# Fitting a nanobody to a helical site on a TerB family protein

A surface that mixes exposed hydrophobic side chains with amides and carboxylates poses a double problem: a binder has to cover the greasy parts without leaving buried polar groups short of partners. This largely helical site, on a TerB family tellurite resistance protein from Aquimarina, was such a surface. All structures and binding effects described here were predicted by computation, and none was measured in a laboratory.

Target sequence: MKNQVEFYQSLGKLFYAVAASDKNVRAAERAFLKEFINTQWTLLEDSTDEFYTAAAFQIEIVFDWYEENGVTSEESLTSFKTFKHNNPSYFTPGINQMIWHTAIGIADSFSGINKYEAIVLSKIQSLLNIES

Starting nanobody: QVQLQESGGGLVQPGGSLRLSCAASGSDYIRGFPGWYRQPPGKQREWVATIFFKELASYADSVKGRFAISRDNAKNTVYLQMNDLKPEDTAVYYCNAHVTPWFSWGQGTQVTVSS

Residues are numbered sequentially along each chain, not by an antibody scheme. At the start, the nanobody's F33 in CDR1 lay against target L44, I95 and M98. CDR2 met the helices bearing target Q40 and Q97, framework W47 covered target P93 and Q97, and CDR3 reached target Q4, Y90 and T92. This design served as the first running best.

## 1. T50Q

The CDR2 mutation T50Q was predicted to be very harmful. The threonine had rested on target G94, and with glutamine the nanobody could not be placed reliably. Glycine lets a partner come right up to the helix backbone, so there was probably little room for a longer polar side chain.

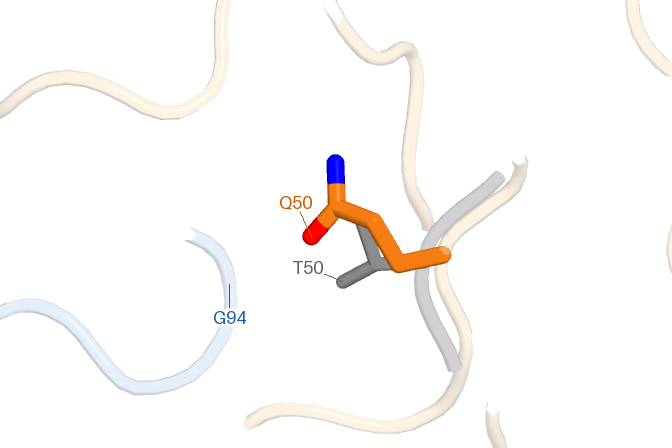
T50Q beside target G94, with the old side chain in gray, the new one in orange and the target's residues in blue. Throughout, dashed lines are the polar contacts of just the one model drawn; the description keeps to bonds found in a majority of the models.

## 2. G32R, S58R and W102F

With G32R, S58R and W102F, one in each CDR, the modelled interface deteriorated severely. G32 had grazed target L43 and L44, S58 had hydrogen-bonded to target Q97 and H101, and W102 had leaned on target T92. No dependable binding mode emerged. Arginine may have been too long to reproduce the serine's close hydrogen bonds, but any of the three mutations could have been responsible.

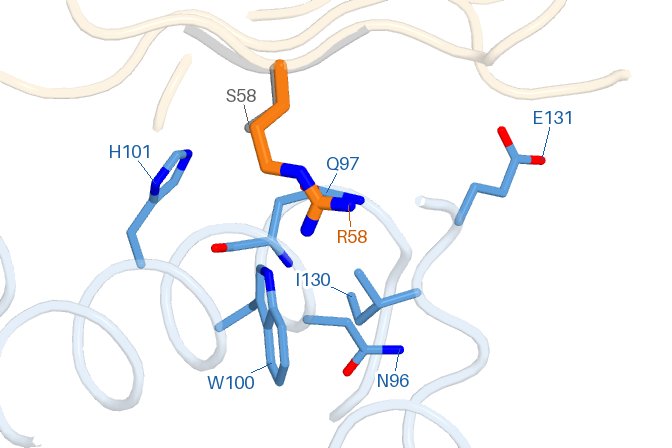
S58R laid onto the earlier pose, among target residues including Q97, W100, H101 and E131.

## 3. F52I, F53R and T100P

The mutant carrying F52I, F53R and T100P underperformed the starting design in silico by a wide margin. In CDR2, F52 had covered target Q97, M98 and H101, while F53 lay against target Q40 and L43. In CDR3, T100 had hydrogen-bonded to target Q4. The mutant's position was too uncertain to read new contacts from. It lacked both aromatic rings and had a proline restricting its CDR3 backbone, and these effects could not be separated.

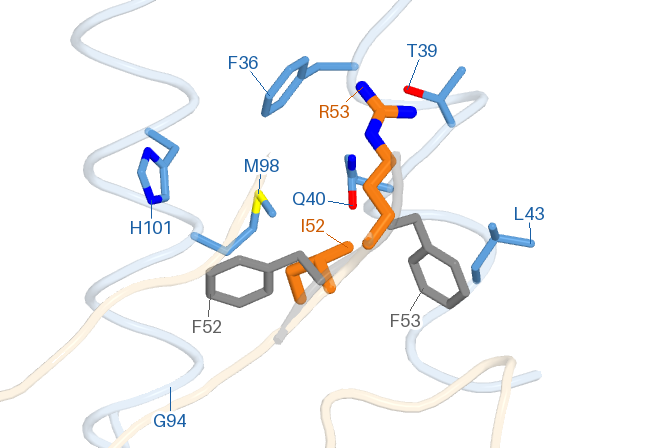
F52I and F53R laid onto the earlier pose, near target Q40, L43, M98 and H101.

## 4. F33I, F53L and W102N

Together, F33I, F53L and W102N were predicted to be strongly harmful. Each removed an aromatic side chain from the interface: F33 from the target's L44, I95 and M98 patch, F53 from Q40 and L43, and W102 from T92. No convincing complex formed in the model. Isoleucine and leucine are still hydrophobic, so lost size and shape may have mattered, although the polar asparagine was an equally plausible cause.

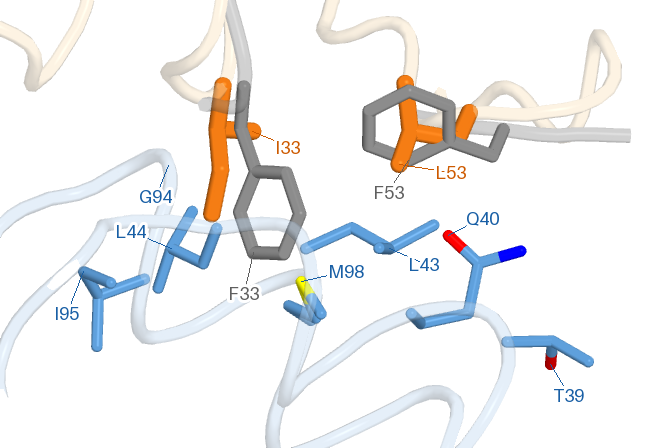
F33I and F53L with target residues including Q40, L43, L44, I95 and M98.

## 5. V99N

With V99N in CDR3, the modelled interface improved. The valine had only brushed target L44 and E45, and the asparagine made no consistent contact, so direct interactions did not explain the gain. A polar residue may have suited a partly exposed loop position better. This mutant became the running best.

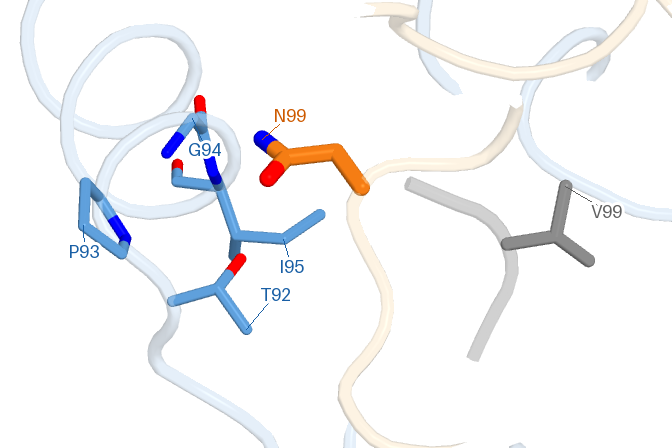
V99N, with the old binder laid onto the new pose and target T92, P93, G94 and I95 drawn.

## 6. F53L

Adding F53L made the modelled interface deteriorate sharply. This CDR2 phenylalanine had packed against target Q40 and L43 and made a backbone hydrogen bond to Q40, whereas the leucine mutant had no well-defined placement. Leucine offers the same backbone groups and is also hydrophobic, which suggested that the broad, flat ring was needed to seat this part of the loop.

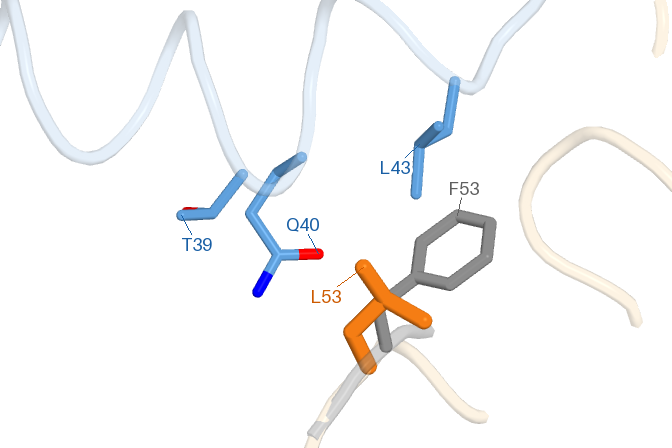
F53L beside target T39, Q40 and L43.

## 7. R31F, N99S and P101Y

The mutant combining R31F in CDR1 with N99S and P101Y in CDR3 outperformed the running best in silico. It gave up the salt bridge from R31 to target D46 and a glancing contact from P101 to target S89 and T92. Neither F31 nor Y101 engaged the target consistently, and S99 only skimmed target L44 and E45.

The gains appeared at unchanged CDR3 residues. H98 now packed against target L44, W102 reached target F7, and T100 recovered a backbone hydrogen bond to target Q4 that the starting design had also made. The mutations may therefore have acted indirectly, by changing how the loop sat, though none could be credited individually. All three were carried forward in the new running best.

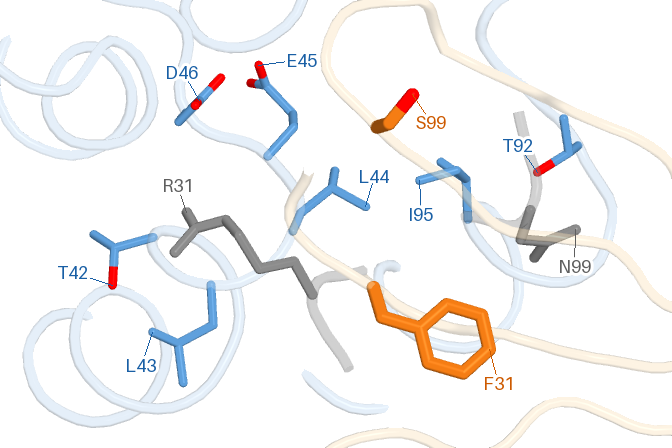
R31F and N99S with target residues including L43, L44, E45 and D46.

## 8. I30H, F52I and Y101W

Introducing I30H, F52I and Y101W was predicted to be highly harmful. I30 in CDR1 had been at the fringe of target L43, L44 and D46, and Y101 had no regular partner, whereas F52 lay across target Q97, M98 and H101. The mutant could not be positioned with any certainty. The old contacts made F52I the natural suspect, but this combination could not establish that.

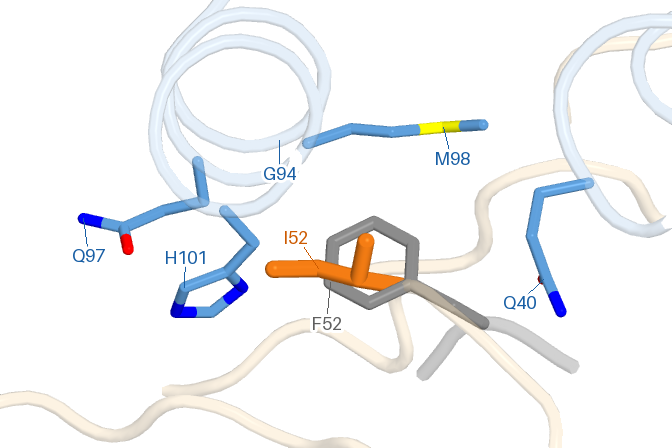
F52I among target Q40, G94, Q97, M98 and H101.

## 9. F33V

The CDR1 mutant F33V greatly underperformed the running best in silico. By this stage F33 spanned target Q40, W41, L44, I95 and M98, bridging two helices. Valine reached only L44 and G94, and the nanobody shifted. In CDR3, H98 lost target L44, and both the T100 hydrogen bond and the W102 packing to target Q4 disappeared. The short, branched side chain apparently could not fill the space, and the resulting adjustment seemed to spread into the neighbouring loop.

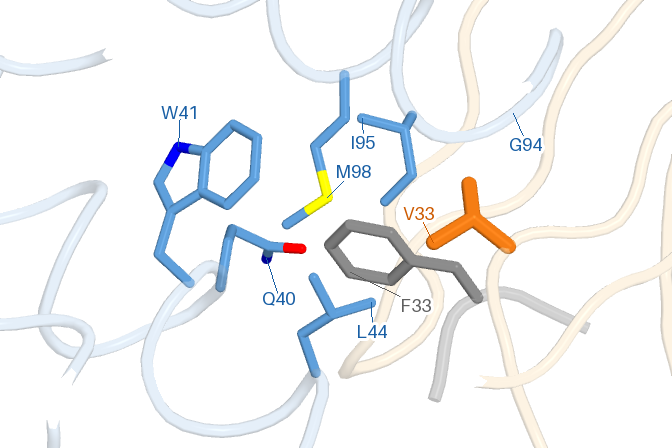
F33V with target Q40, W41, L44, G94, I95 and M98.

## 10. F103D

After F103D in CDR3, the modelled interface deteriorated drastically. The phenylalanine had rested against target T92, and the aspartate mutant found no reliable orientation. So modest a contact hardly explained the size of the effect. The ring may also have supported the loop, or a new carboxylate may have been poorly tolerated against an already acidic target.

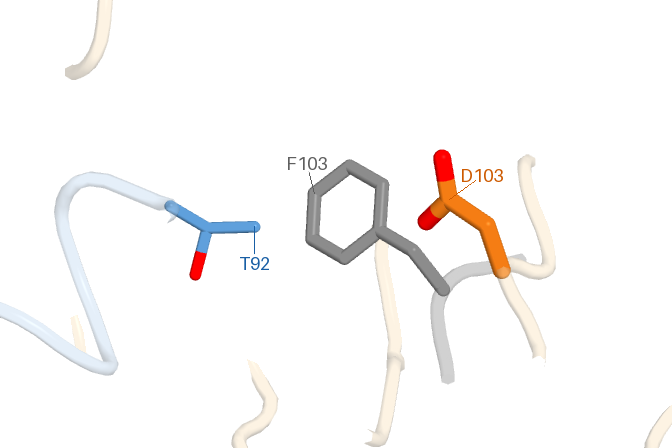
F103D laid onto the earlier pose, next to target T92.

## 11. L56Y, S58R and T100R

The combination of L56Y and S58R in CDR2 with T100R in CDR3 was predicted to be very harmful. Previously, L56 had touched target H101, S58 had hydrogen-bonded to Q97 and H101, and T100 had contacted Q4 and D46.

The mutant adopted a different pose. Y56 packed against target L44 and hydrogen-bonded to its backbone. R58 bonded to the backbone of target L43 and L44, lay against E45 and formed a salt bridge with D46, while R100 paired with target D108. Each interaction looked reasonable, but together they apparently did not make up for the arrangement they replaced.

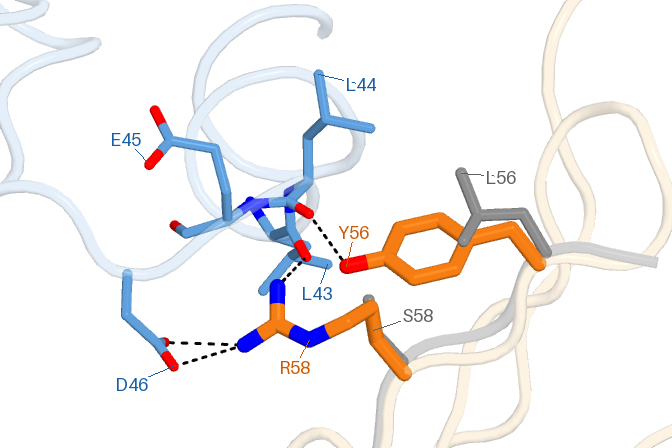
S58R and L56Y near target L43, L44, E45 and D46, with the old binder laid onto the new pose.

## 12. F33Y, L56G and S99G

A mutant with F33Y, L56G and S99G underperformed heavily in silico, and its placement on the target was unresolved. Tyrosine added a hydroxyl where F33 had faced the mostly nonpolar W41, L44, I95 and M98 of the target. The glycines removed the packing of L56 on target H101 and the light touch of S99 on target L44 and E45. A buried hydroxyl and looser loops were both plausible costs, but neither was isolated.

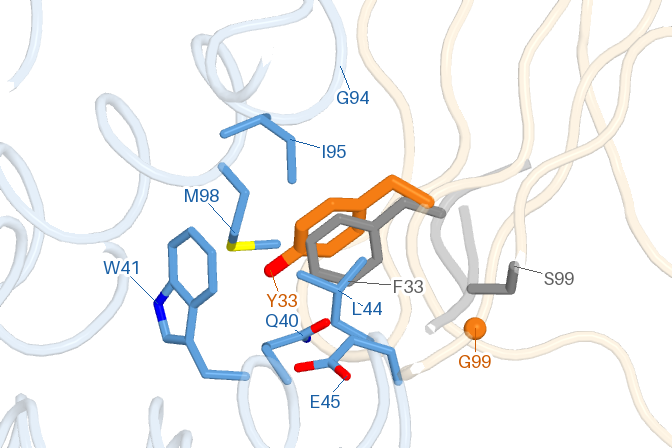
F33Y and S99G laid onto the earlier pose, near target W41, L44, E45, I95 and M98.

## 13. F33L

The single mutation F33L was predicted to be harmful, though less so than F33V. Leucine kept target L44, I95 and M98 and added G94, but did not reach Q40 or W41. As with valine, H98 left target L44, and T100 and W102 lost their respective hydrogen bond and packing to target Q4. New contacts from F53, H98 and S99 to target L44, T92 and E45, respectively, did not compensate. The order of phenylalanine, then leucine, then valine suggested that this position rewarded hydrophobic bulk and reach.

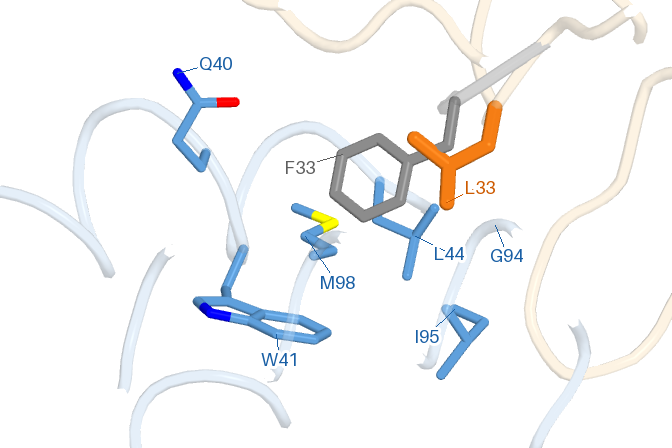
F33L with target Q40, W41, L44, G94, I95 and M98.

## 14. Y101W

With Y101W alone, the modelled interface deteriorated greatly. Whereas the CDR3 tyrosine had made no lasting contact, tryptophan packed against target Q4 and Y90, and the nanobody moved. F53 gained target L44, but F33 lost target Q40 and W41, and framework Y37 came off target P93. Accommodating the larger ring at the edge seemed to cost more valuable packing at the centre.

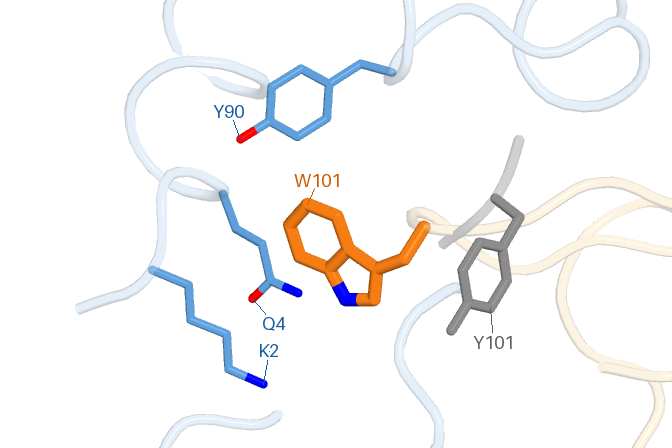
Y101W near target K2, Q4 and Y90, with the old binder laid onto the new pose.

## 15. F52I

On its own, F52I underperformed the running best in silico by a large margin. Without the CDR2 ring that had covered target Q97, M98 and H101, no trustworthy pose remained. A branched aliphatic side chain probably could not replace a flat face suited to methionine and histidine. This mutation might have been enough to account for mutants 3 and 8, although that did not clear their other mutations.

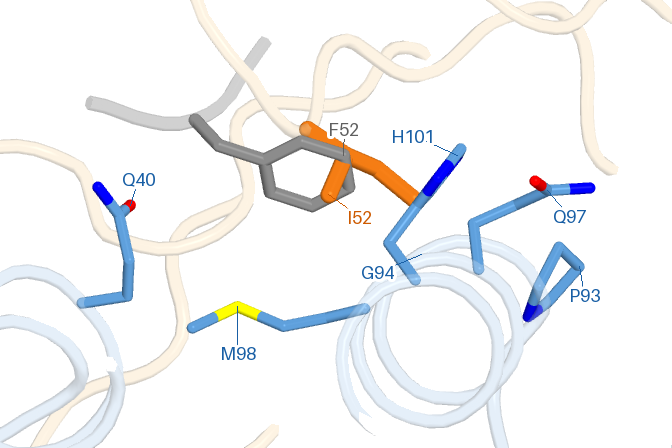
F52I among target Q40, P93, G94, Q97, M98 and H101.

## The resulting design

The overall best was mutant 7, which differed from the start by R31F, V99S (by way of asparagine) and P101Y. It far outperformed the starting design in silico, and its interface was predicted with confidence.

Final sequence: QVQLQESGGGLVQPGGSLRLSCAASGSDYIFGFPGWYRQPPGKQREWVATIFFKELASYADSVKGRFAISRDNAKNTVYLQMNDLKPEDTAVYYCNAHSTYWFSWGQGTQVTVSS

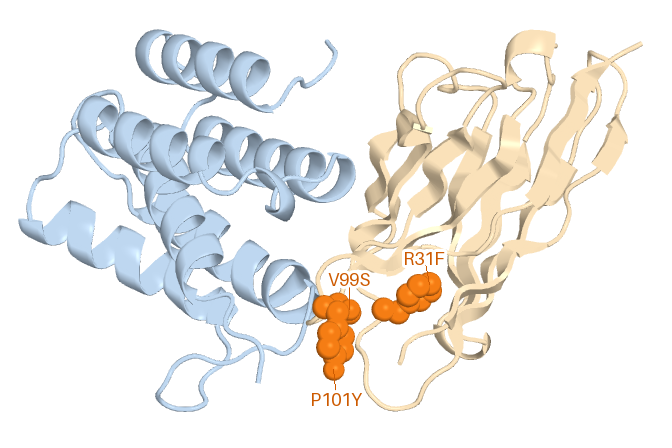
The whole final complex, with the target in pale blue, the binder in pale orange and the side chains that differ from the start as orange spheres.

## What this target wants from a binder

The predictions favored a core of three binder phenylalanines: F33 against target Q40, W41, L44, I95 and M98; F52 across Q97, M98 and H101; and F53 on L43, with a backbone hydrogen bond to Q40. At each, even a single hydrophobic but aliphatic replacement was predicted to be harmful.

Around that core, they favored compact threonine over glutamine at binder position 50, opposite target G94, and phenylalanine over aspartate at 103, against target T92. The best model also kept the small hydroxyl side chain of S58 bonded to target Q97 and H101, and framework Y37 and W47 on target P93. In CDR3, H98 hydrogen-bonded to target T92, T100 made a backbone bond to Q4, and W102 spread across Q4, F7, L44, E45, Y90 and I95. None of those six binder residues was mutated alone, so their requirements remained less certain.

The predicted gains came from mutants altered at peripheral positions 31, 99 and 101, although tryptophan at 101 was strongly disfavored. Overall, the models argued against shrinking the core rings, crowding target G94, or accepting new salt bridges and edge contacts that came at the expense of the central packing.